The starting design is an antibody Fv set against an RNA-binding S4 domain-containing protein from an unclassified Catenovulum, possibly just one domain of it. All structures and binding effects here are computed, not measured, and may be mistaken.

Target: MNIIVIKQQPIELYKLLKLEALVYGGGEAKMVIADGLVKLNGRTETQKRKKILAGDIIEFNGESFQVELAPDTELTADDLAEVERIKQLRQIEPAEPTTQTAKKPKRRPIQF

Starting design: VH: EVQLQESGTELVKPGASVKISCKASGYTFTSTDIHWVKQRPEQGLEWIGYIYLYSGYTKYNEKFKVKATLTADQSSSTAYMQLNSLTSEDSAVYFCKRIKMRKIPEEYWGQGTTLTVSS VL: DIELTQSPSSLSASLGGKVTITCKASQDIDYELGWYQHKPGKGPRLLIHYTSALQPGIPSRFRGSGSGRDYSFSISNLEGGDIATYYCLQWWDGQTFGGGTKLEIK

Predicted complex (target, then binder):
């Protein structure tokens, strides 16, 4: 398991791939994400602007990367609020592709 | 000491196919992509596409999507480009290149393969 | 497809002089453009990546600048070893080479 250290969160998935030099540049990042070569927390991610947080696991080209926030990182109040919104959304949002044809069977989050 | 060694000069007939190889040696990287570039004096440089050696995933310049097929043999660290239905327009020097993407990119180029489609 | 319009297609300059080459993209490419030197009998050599960042070992007389769609590359204090064809390359969406600029030094 490789470690990616970020100095800002949230960070967009394609910018993370570029910053960590996992791809040649931003254009390649967008292509490999759109073509389904990247997994976020075990699930294929096709949205190039998907927000990435510390604790996330990225899989690409046979390797896994755990994202960590650098010590002493100062986040703005807006960024902290955005991180909290993302964490809350991830706890309740169903894992369903939004850009493909709808599929009848889908898993619902556990409620109650 | 990363090196890319291409197959040598090829002389082929129109309508045939050719398979050009690009063997990587030296330090082996876990995330390795090989790009292919066509060079003609009057046309300059054209990007053909790339292949990830680990996964076999390919991406093509649309202009070359039918002409070229990129493959790889991970066990020998060799990338291949097959060119089909050759015409005189396919006569060119073909380079493979590898890009190690870090904060400052490091590029490695093969020596080039000269393809001549007989007249 | 992103097009790169590279100008001029050829240049002739004197030793010790300065040349400037431009590259215009058909859309905003967010600094994702590099400059290559290509000499006969050798593979292309990356000089500058990400608009302005020099590769290791490339002297500071090579410079790149630009943003958005408009990029430029200059060579100062020209030397005989600078005789080559120069290309821009974008990698924002796929890859595209500019048409090239053949530099001669008289």
């Amino acid at each position: 398991m490789n470690i990616i250290v970020i100095k800002q969160q949230p960070i967009e998935l394609y910018k993370l791939l570029k910053l960590e030099a996992l791809v040649y540049g931003g254009g390649e990042a967008k292509m490999v994400i759109a073509d389904g070569l990247v997994k976020l927390n075990g699930r294929t991610e096709t949205q190039k602007r998907k927000k990435i947080l510390a604790g996330d696991i990225i899989e690409f080209n046979g390797e896994s990367f755990q994202v960590e926030l650098a010590p002493d990182t100062e986040l703005t109040a807006d960024d902290l609020a955005e991180v909290e919104r993302i964490k809350q959304l991830r706890q309740i949002e169903p894992a369903e592709p939004t850009t493909q044809t709808a599929k009848k069977p889908k898993r619902r989050p556990i409620q109650f | 000491e990363v090196q890319l060694q291409e197959s040598g000069t090829e002389l082929v007939k129109p309508g045939a196919s050719v398979k050009i190889s690009c063997k990587a040696s030296g330090y082996t990287f876990t995330s390795t992509d090989i790009h292919w570039v066509k060079q003609r004096p009057e046309q300059g440089l054209e990007w053909i596409g790339y292949i990830y050696l680990y996964s076999g995933y390919t991406k093509y310049n649309e202009k070359f999507k039918v002409k070229a097929t990129l493959t790889a043999d991970q066990s020998s660290s060799t990338a291949y480009m097959q060119l089909n239905s050759l015409t005189s327009e396919d006569s060119a020097v073909y380079f493979c290149k590898r890009i190690k993407m870090r904060k400052i990119p490091e590029e490695y180029w093969g020596q080039g393969t000269t393809l001549t489609v007989s007249s | 497809d992103i097009e790169l319009t590279q100008s001029p297609s050829s240049l002739s300059a004197s030793l010790g002089g300065k040349v400037t080459i431009t590259c215009k993209a058909s859309q905003d490419i967010d600094y994702e453009l590099g400059w290559y030197q290509h000499k006969p009998g050798k593979g292309p050599r990356l000089l500058i990546h990400y608009t302005s960042a020099l590769q290791p070992g490339i002297p500071s007389r090579f410079r790149g600048s630009g943003s958005g769609r408009d990029y430029s590359f200059s060579i100062s204090n020209l030397e005989g070893g600078d005789i080559a064809t120069y290309y821009c390359l974008q990698w924002w969406d796929g890859q595209t080479f500019g048409g090239g600029t053949k530099l001669e030094i008289k």

Numbering is sequential along each chain. H: and L: mark the heavy and light chains, and unprefixed residues belong to the target.

CDR-H2 lies along a target helix, where H:Tyr52 hydrogen-bonds to Glu28 and H:Tyr57 to Asp35, and it reaches over to Leu37, Phe60 and Asn61. CDR-H3 and the light chain meet around Tyr24, in a target loop. Beside it, L:Glu32 and L:Tyr50 engage Lys18.

The first variant is H:Y54Q + L:E32R. H:Tyr54 rests on Asn61 and Gly62, while L:Glu32 forms a salt bridge with Lys18, lies against Gly25 and hydrogen-bonds to the Gly26 backbone. Predicted binding is about unchanged, and the starting design remains the current lead. The glutamine only grazes the target, the arginine puts a positive charge near Lys18, and the pose shifts. H:Tyr50 gains contact with Tyr24, which may offset the losses.

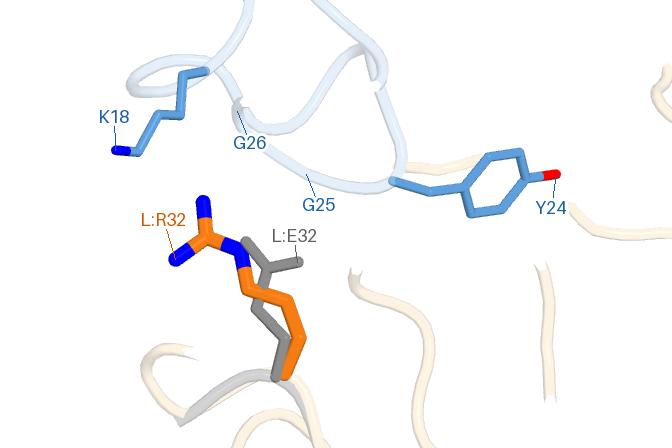
L:E32R near Lys18, Gly25 and Gly26, with the old side chain gray, the new one orange and target residues blue. Throughout, dashed lines are the polar contacts of just the one model drawn; a bond that most other predictions lack is treated as absent in the text.

H:K103G + L:E32D shortens that same glutamate and removes a lysine that just brushes Ala21. The pair is predicted to improve binding and becomes the current lead. L:Asp32 keeps the glutamate's contacts, while H:Arg102 gains a salt bridge with Glu20 and a hydrogen bond to the Ile3 backbone. Glycine's flexibility may let its neighbor settle there, though either change could be responsible.

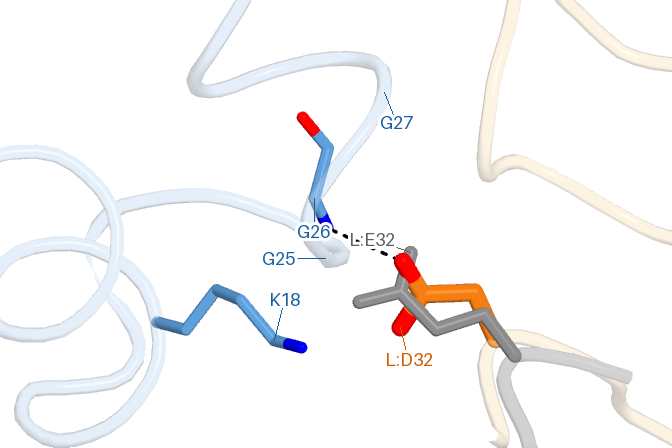
L:E32D beside Lys18, Gly25, Gly26 and Gly27.

H:G103R + L:D32T revisits both positions, replacing the glycine at the edge of Glu20 and Ala21 and the aspartate paired with Lys18. This is expected to hurt badly. No reliable pose emerges. Threonine cannot form the salt bridge, and arginine may crowd the CDR-H3 turn.

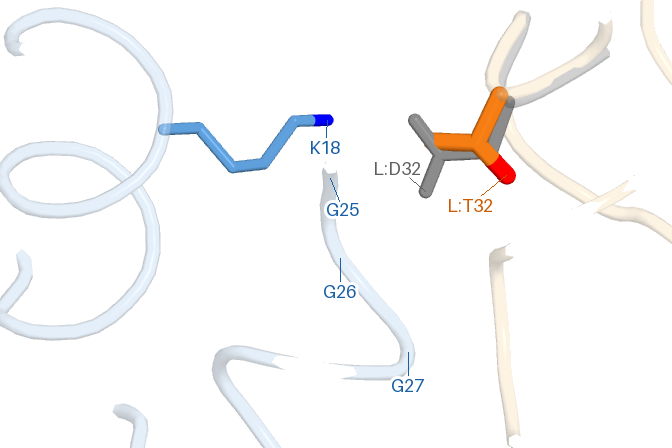
L:D32T with Lys18 and Gly25 to Gly27.

In H:T30S + H:T32K + H:Y57A, both threonines are at the fringe of Asn61, whereas H:Tyr57 hydrogen-bonds to Asp35 and lies against it and Leu37. The variant is predicted to impair binding. Alanine retains only Leu37, the serine and lysine add nothing firm, and H:Tyr54 slips off Asn61. Losing the tyrosine's reach to Asp35 is the likeliest cost.

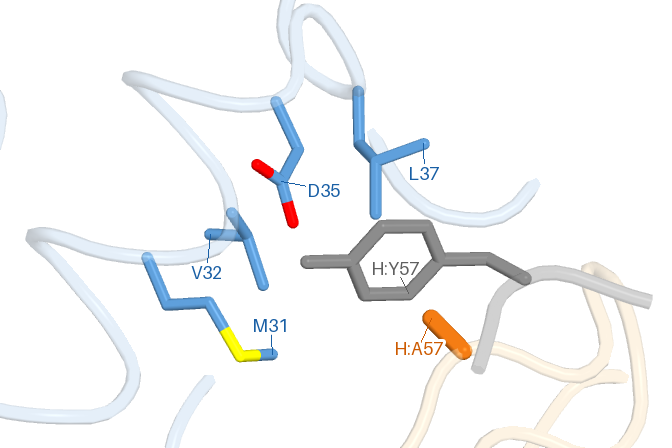
H:Y57A facing Met31, Val32, Asp35 and Leu37.

H:Y57I + L:H49Q exchanges the same tyrosine, along with a framework histidine that skims Tyr24. A large loss of binding is predicted, and the Fv has no dependable placement. Isoleucine is hydrophobic but offers Asp35 no hydrogen bond. The glutamine's share is unknown.

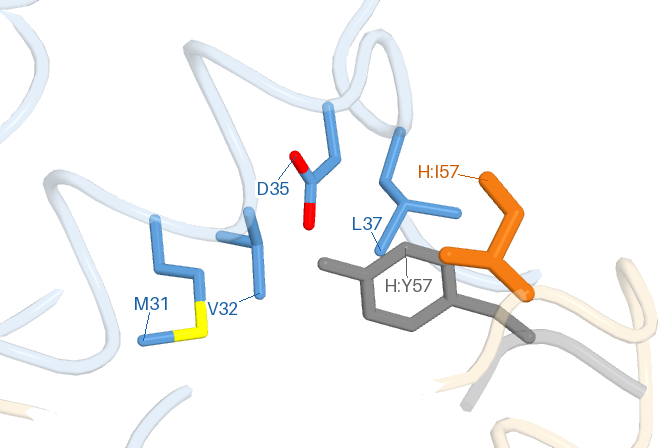
H:Y57I with Val32, Asp35 and Leu37.

H:Y57L + H:G103Y puts leucine in place of Asp35's partner and a ring in place of the glycine near Glu20. Together they are expected to hurt severely. The pose is uncertain, so the missing hydroxyl and added bulk in CDR-H3 both remain possible causes.

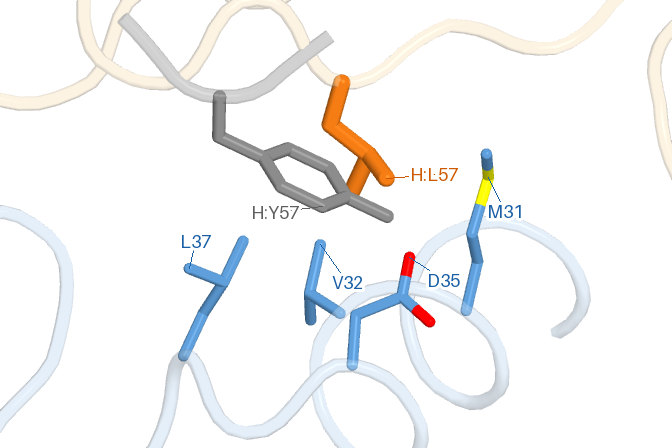
H:Y57L near Met31, Asp35 and Leu37.

H:R102A + H:G103M alters adjacent CDR-H3 residues. H:Arg102 pairs with Glu20, hydrogen-bonds to the backbones of Ile3 and Ala21, and leans on Phe65, while the glycine makes little contact. The changes are predicted to impair binding greatly. No trustworthy pose results, plausibly because alanine has neither the arginine's charge nor its length.

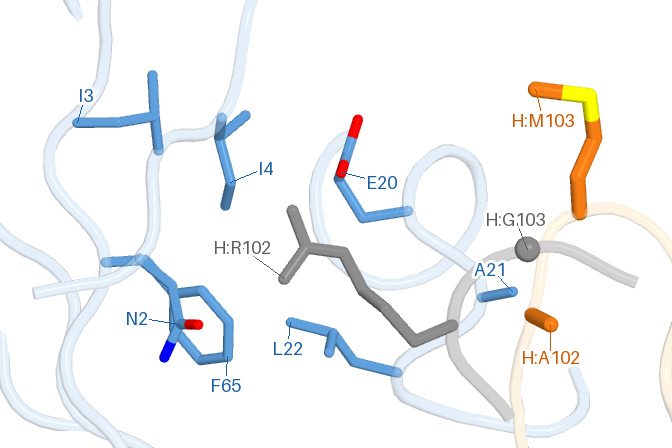
H:R102A + H:G103M with Ile3, Glu20, Ala21 and Phe65.

H:Y57F + L:D32N is chemically conservative, removing the hydroxyl that meets Asp35 and the charge that meets Lys18. It is expected to hurt a great deal, and the complex cannot be placed with confidence. Shape alone seems insufficient at one or both sites.

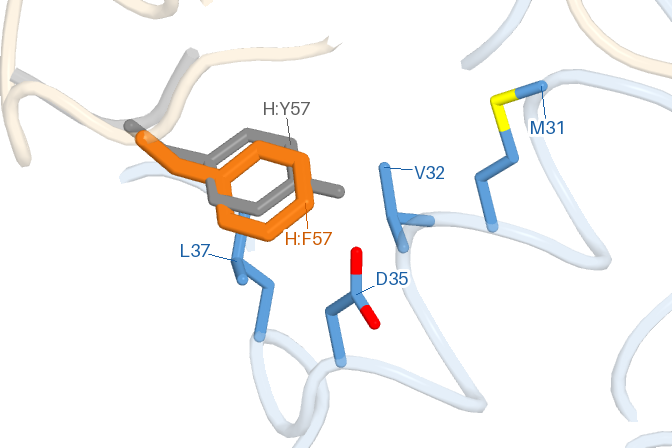
H:Y57F beside Val32, Asp35 and Leu37.

H:R102V + L:Q95E replaces the arginine paired with Glu20 and a glutamine in faint contact with Tyr24. Predicted binding falls sharply, with no settled pose. Valine, like alanine, cannot make the salt bridge, and a new charge beside the Tyr24 ring may add to the cost.

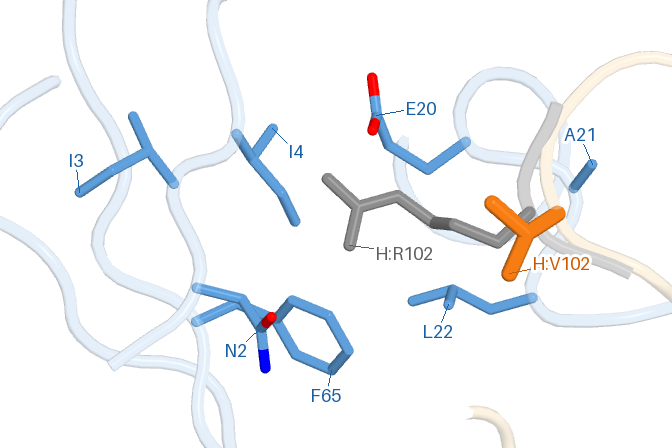
H:R102V with Ile3, Glu20, Ala21 and Phe65.

H:Y57D + L:G94V changes the tyrosine on Asp35 and Leu37, plus a glycine that grazes Met31. The combination is expected to hurt. The new aspartate sits close to Asp35, where repulsion is likely, and the valine finds no lasting contact. The pose shifts, with H:Tyr52 leaving Phe60 and H:Tyr54 leaving Asn61.

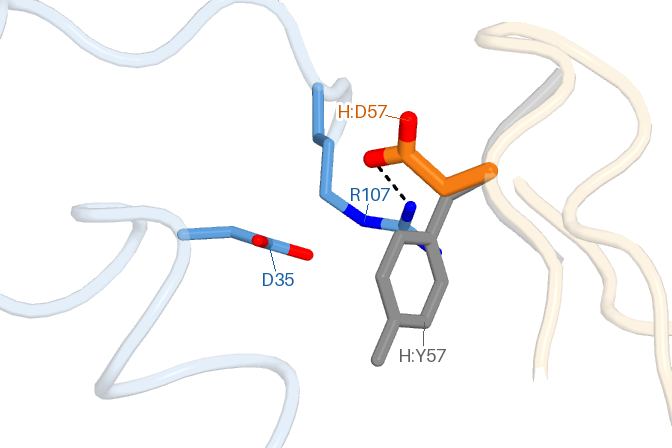
H:Y57D with Asp35 and Arg107.

H:H35Y + H:Y54F + H:Y57L involves the histidine against Tyr24, the tyrosine over Asn61 and Gly62, and the tyrosine bonded to Asp35. This variant is predicted to impair binding. H:Tyr35 keeps Tyr24 and adds a hydrogen bond to Glu28, but H:Phe54 loses Gly62. H:Leu57 covers Met31, Asp35 and Leu37 without a hydrogen bond, suggesting that packing does not substitute for the hydroxyl.

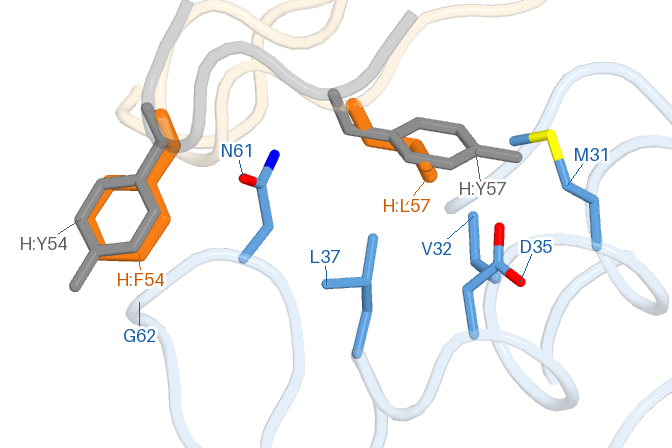
H:Y57L + H:Y54F with Met31, Asp35, Leu37, Asn61 and Gly62.

H:D33Y + H:K59G + H:E107I removes an aspartate close to the like-charged Glu28, a lysine resting on Met31 and a glutamate hydrogen-bonded to Tyr24. It is expected to hurt, and the pose becomes unreliable. Any relief of repulsion may be outweighed by the tyrosine's bulk or by what the other two positions give up.

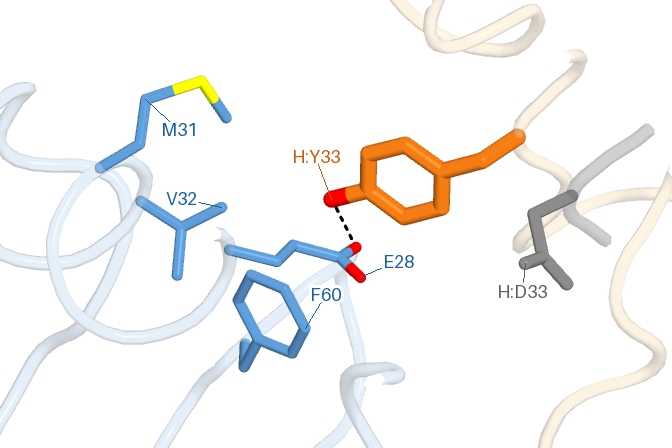
H:D33Y near Glu28, Met31, Val32 and Phe60.

In H:P105I + L:W91Y, the proline has no stable target contact, while the tryptophan lies on Tyr24 and makes a backbone hydrogen bond with Gly27. The pair is expected to help and is carried forward. H:Ile105 packs against Ala21 and Tyr24, L:Tyr91 covers Tyr24 and Gly25, and H:Gly103 gains a backbone hydrogen bond with Glu20. Closer enclosure of the Tyr24 loop probably explains the gain, which comes even though L:Asp32 loses its salt bridge in this model.

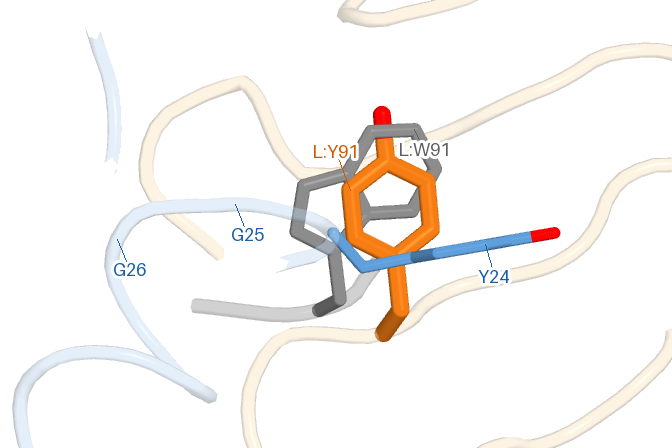
L:W91Y beside Tyr24, Gly25 and Gly26.

H:I99V + H:E106R + L:Q95F trims an isoleucine that contacts Tyr24, reverses a charge with no steady target partner, and replaces the glutamine at the margin of Tyr24. The set is predicted to improve binding and becomes the current lead. Both H:Val99 and L:Phe95 press on Tyr24, while H:Arg106 still has no partner. Elsewhere, H:Lys59 gains a salt bridge with Asp35 and H:Tyr57 reaches Val32. An added ring against Tyr24 is a plausible benefit, but it is not tested alone.

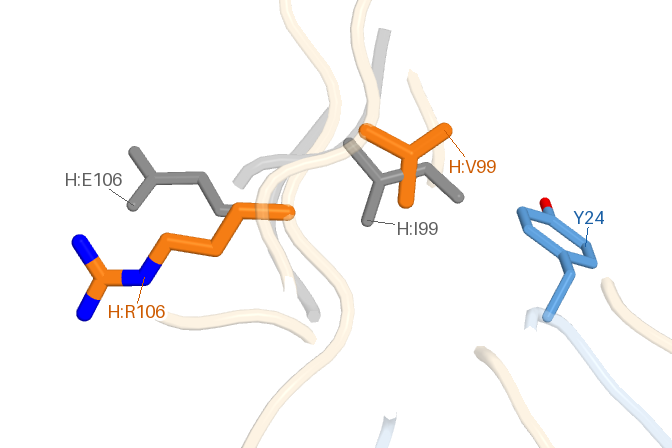
H:I99V + H:E106R with Tyr24.

H:S31G + L:G94L changes a serine in light contact with Asn61 and a glycine that now has no consistent contact. This is expected to help, and both changes are kept. H:Gly31 makes a backbone hydrogen bond with Asn61, H:Thr30 settles on Gly62, and L:Leu94 reaches Met31, although L:Tyr36 loses its hydrogen bond to Tyr24. Glycine may allow a closer backbone approach, and leucine may span a gap that the shorter valine did not.

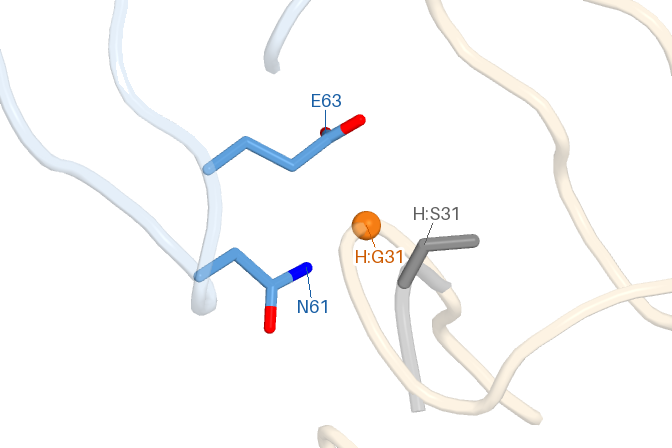
H:S31G near Asn61 and Glu63.

In H:T32S + H:Y54A + H:M101Y, the threonine brushes Asn61, the tyrosine covers Asn61 and Gly62, and the methionine runs along Ala21 through Tyr24. The variant is predicted to impair binding. The serine stays marginal, the alanine hardly reaches the target, and H:Tyr101 loses Tyr24. Flexible methionine may follow this loop better than a rigid ring. The alanine could also contribute, though glutamine there was tolerated in the first variant.

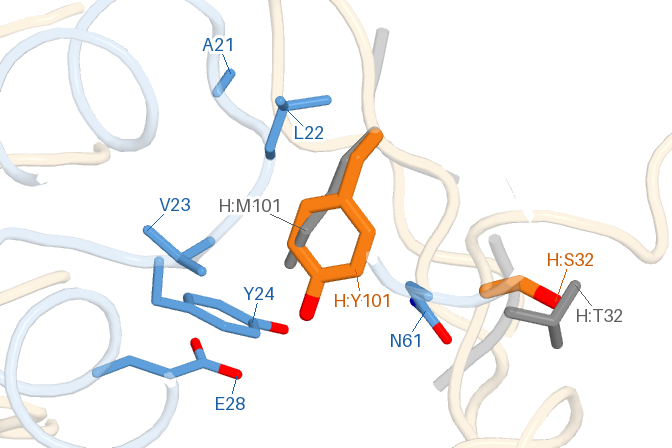
H:M101Y + H:T32S with Ala21 to Tyr24, Glu28 and Asn61.

H:G31N + L:Y50D + L:Y91R replaces the glycine bonded to Asn61, the tyrosine that supports and hydrogen-bonds to Lys18, and the tyrosine over Tyr24 and Gly25. It is expected to hurt heavily. H:Asn31 touches Asn61 without the backbone bond, and L:Asp50 fails to engage Lys18 despite its opposite charge. L:Arg91 holds Tyr24 and bonds to its backbone but loses Gly25. The pose shifts, and H:Met101 leaves Leu22 and Val23. New hydrogen bonds to Tyr24 apparently cannot repay the lost fit.

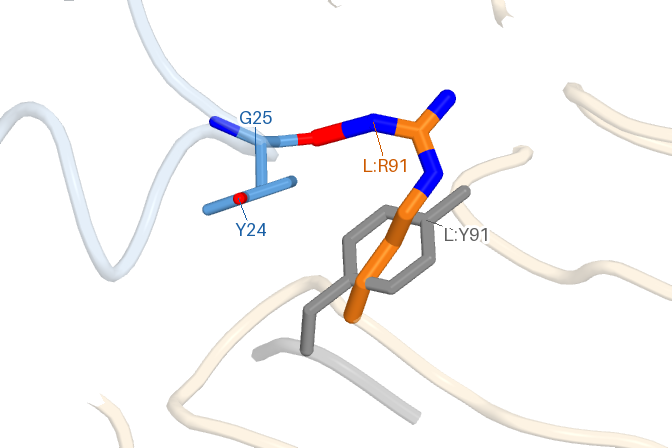
L:Y91R beside Tyr24 and Gly25.

H:D33L + H:Y54W + H:G56L changes the aspartate near Glu28, which now hydrogen-bonds to Asn61, the tyrosine over Asn61 and Gly62, and a glycine clear of the target. The result is predicted to impair binding. H:Leu33 loses the hydrogen bond, H:Trp54 covers the same residues as before, H:Leu56 finds no partner, and H:Tyr57 comes off Val32. The aspartate's bond may be worth more than its repulsion costs, or losing the glycine may strain CDR-H2.

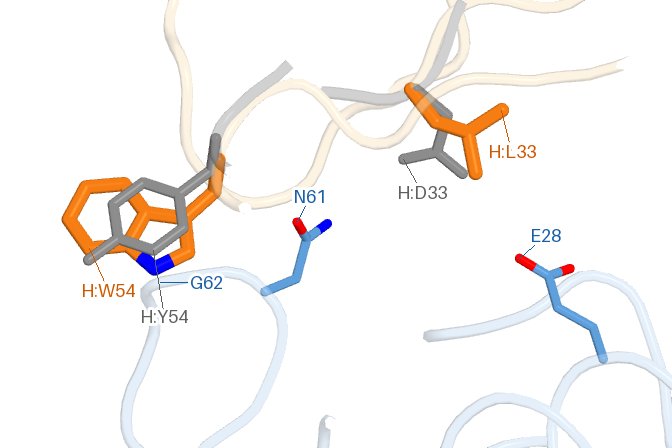
H:Y54W + H:D33L with Glu28, Asn61 and Gly62.

The best design overall carries H:S31G + H:I99V + H:K103G + H:P105I + H:E106R + L:E32D + L:W91Y + L:G94L + L:Q95F. Its predicted binding is far better than the start's, and its interface is modelled with confidence.

Final design: VH: EVQLQESGTELVKPGASVKISCKASGYTFTGTDIHWVKQRPEQGLEWIGYIYLYSGYTKYNEKFKVKATLTADQSSSTAYMQLNSLTSEDSAVYFCKRVKMRGIIREYWGQGTTLTVSS VL: DIELTQSPSSLSASLGGKVTITCKASQDIDYDLGWYQHKPGKGPRLLIHYTSALQPGIPSRFRGSGSGRDYSFSISNLEGGDIATYYCLQYWDLFTFGGGTKLEIK

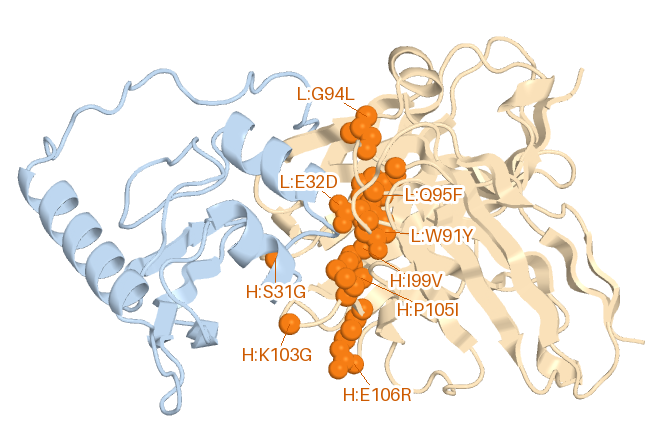
The whole final complex, with the target pale blue, the binder pale orange and side chains that differ from the start as orange spheres.

The predictions favor a binder that encloses Tyr24 with aliphatic side chains (H:Val99, H:Met101, H:Ile105) and rings (H:His35, L:His49, L:Tyr91, L:Phe95), while H:Lys97 and H:Glu107 supply hydrogen bonds. Along the helix, they favor tyrosines that both pack and hydrogen-bond, H:Tyr52 at Glu28 and H:Tyr57 at Asp35, supported by H:Lys59 at Asp35 and hydrophobic L:Leu94 at Met31. Lys18 suits L:Tyr50 and the short acid L:Asp32, whose salt bridge is present in the final model. Glycines at H:31 and H:103 accompany backbone hydrogen bonds to Asn61 and Glu20. H:Arg102 also appears worth keeping, although its partner ends up being Asn2.

The predictions disfavor losing the H:Tyr57 hydroxyl, placing an acid opposite Asp35, shortening H:Arg102, adding bulk at H:103, putting neutral residues at L:32, and swapping H:Asp33 for a large hydrophobic residue. Every variant combines changes, so these preferences are inferences, firmest where the pattern repeats, as it does at H:Tyr57.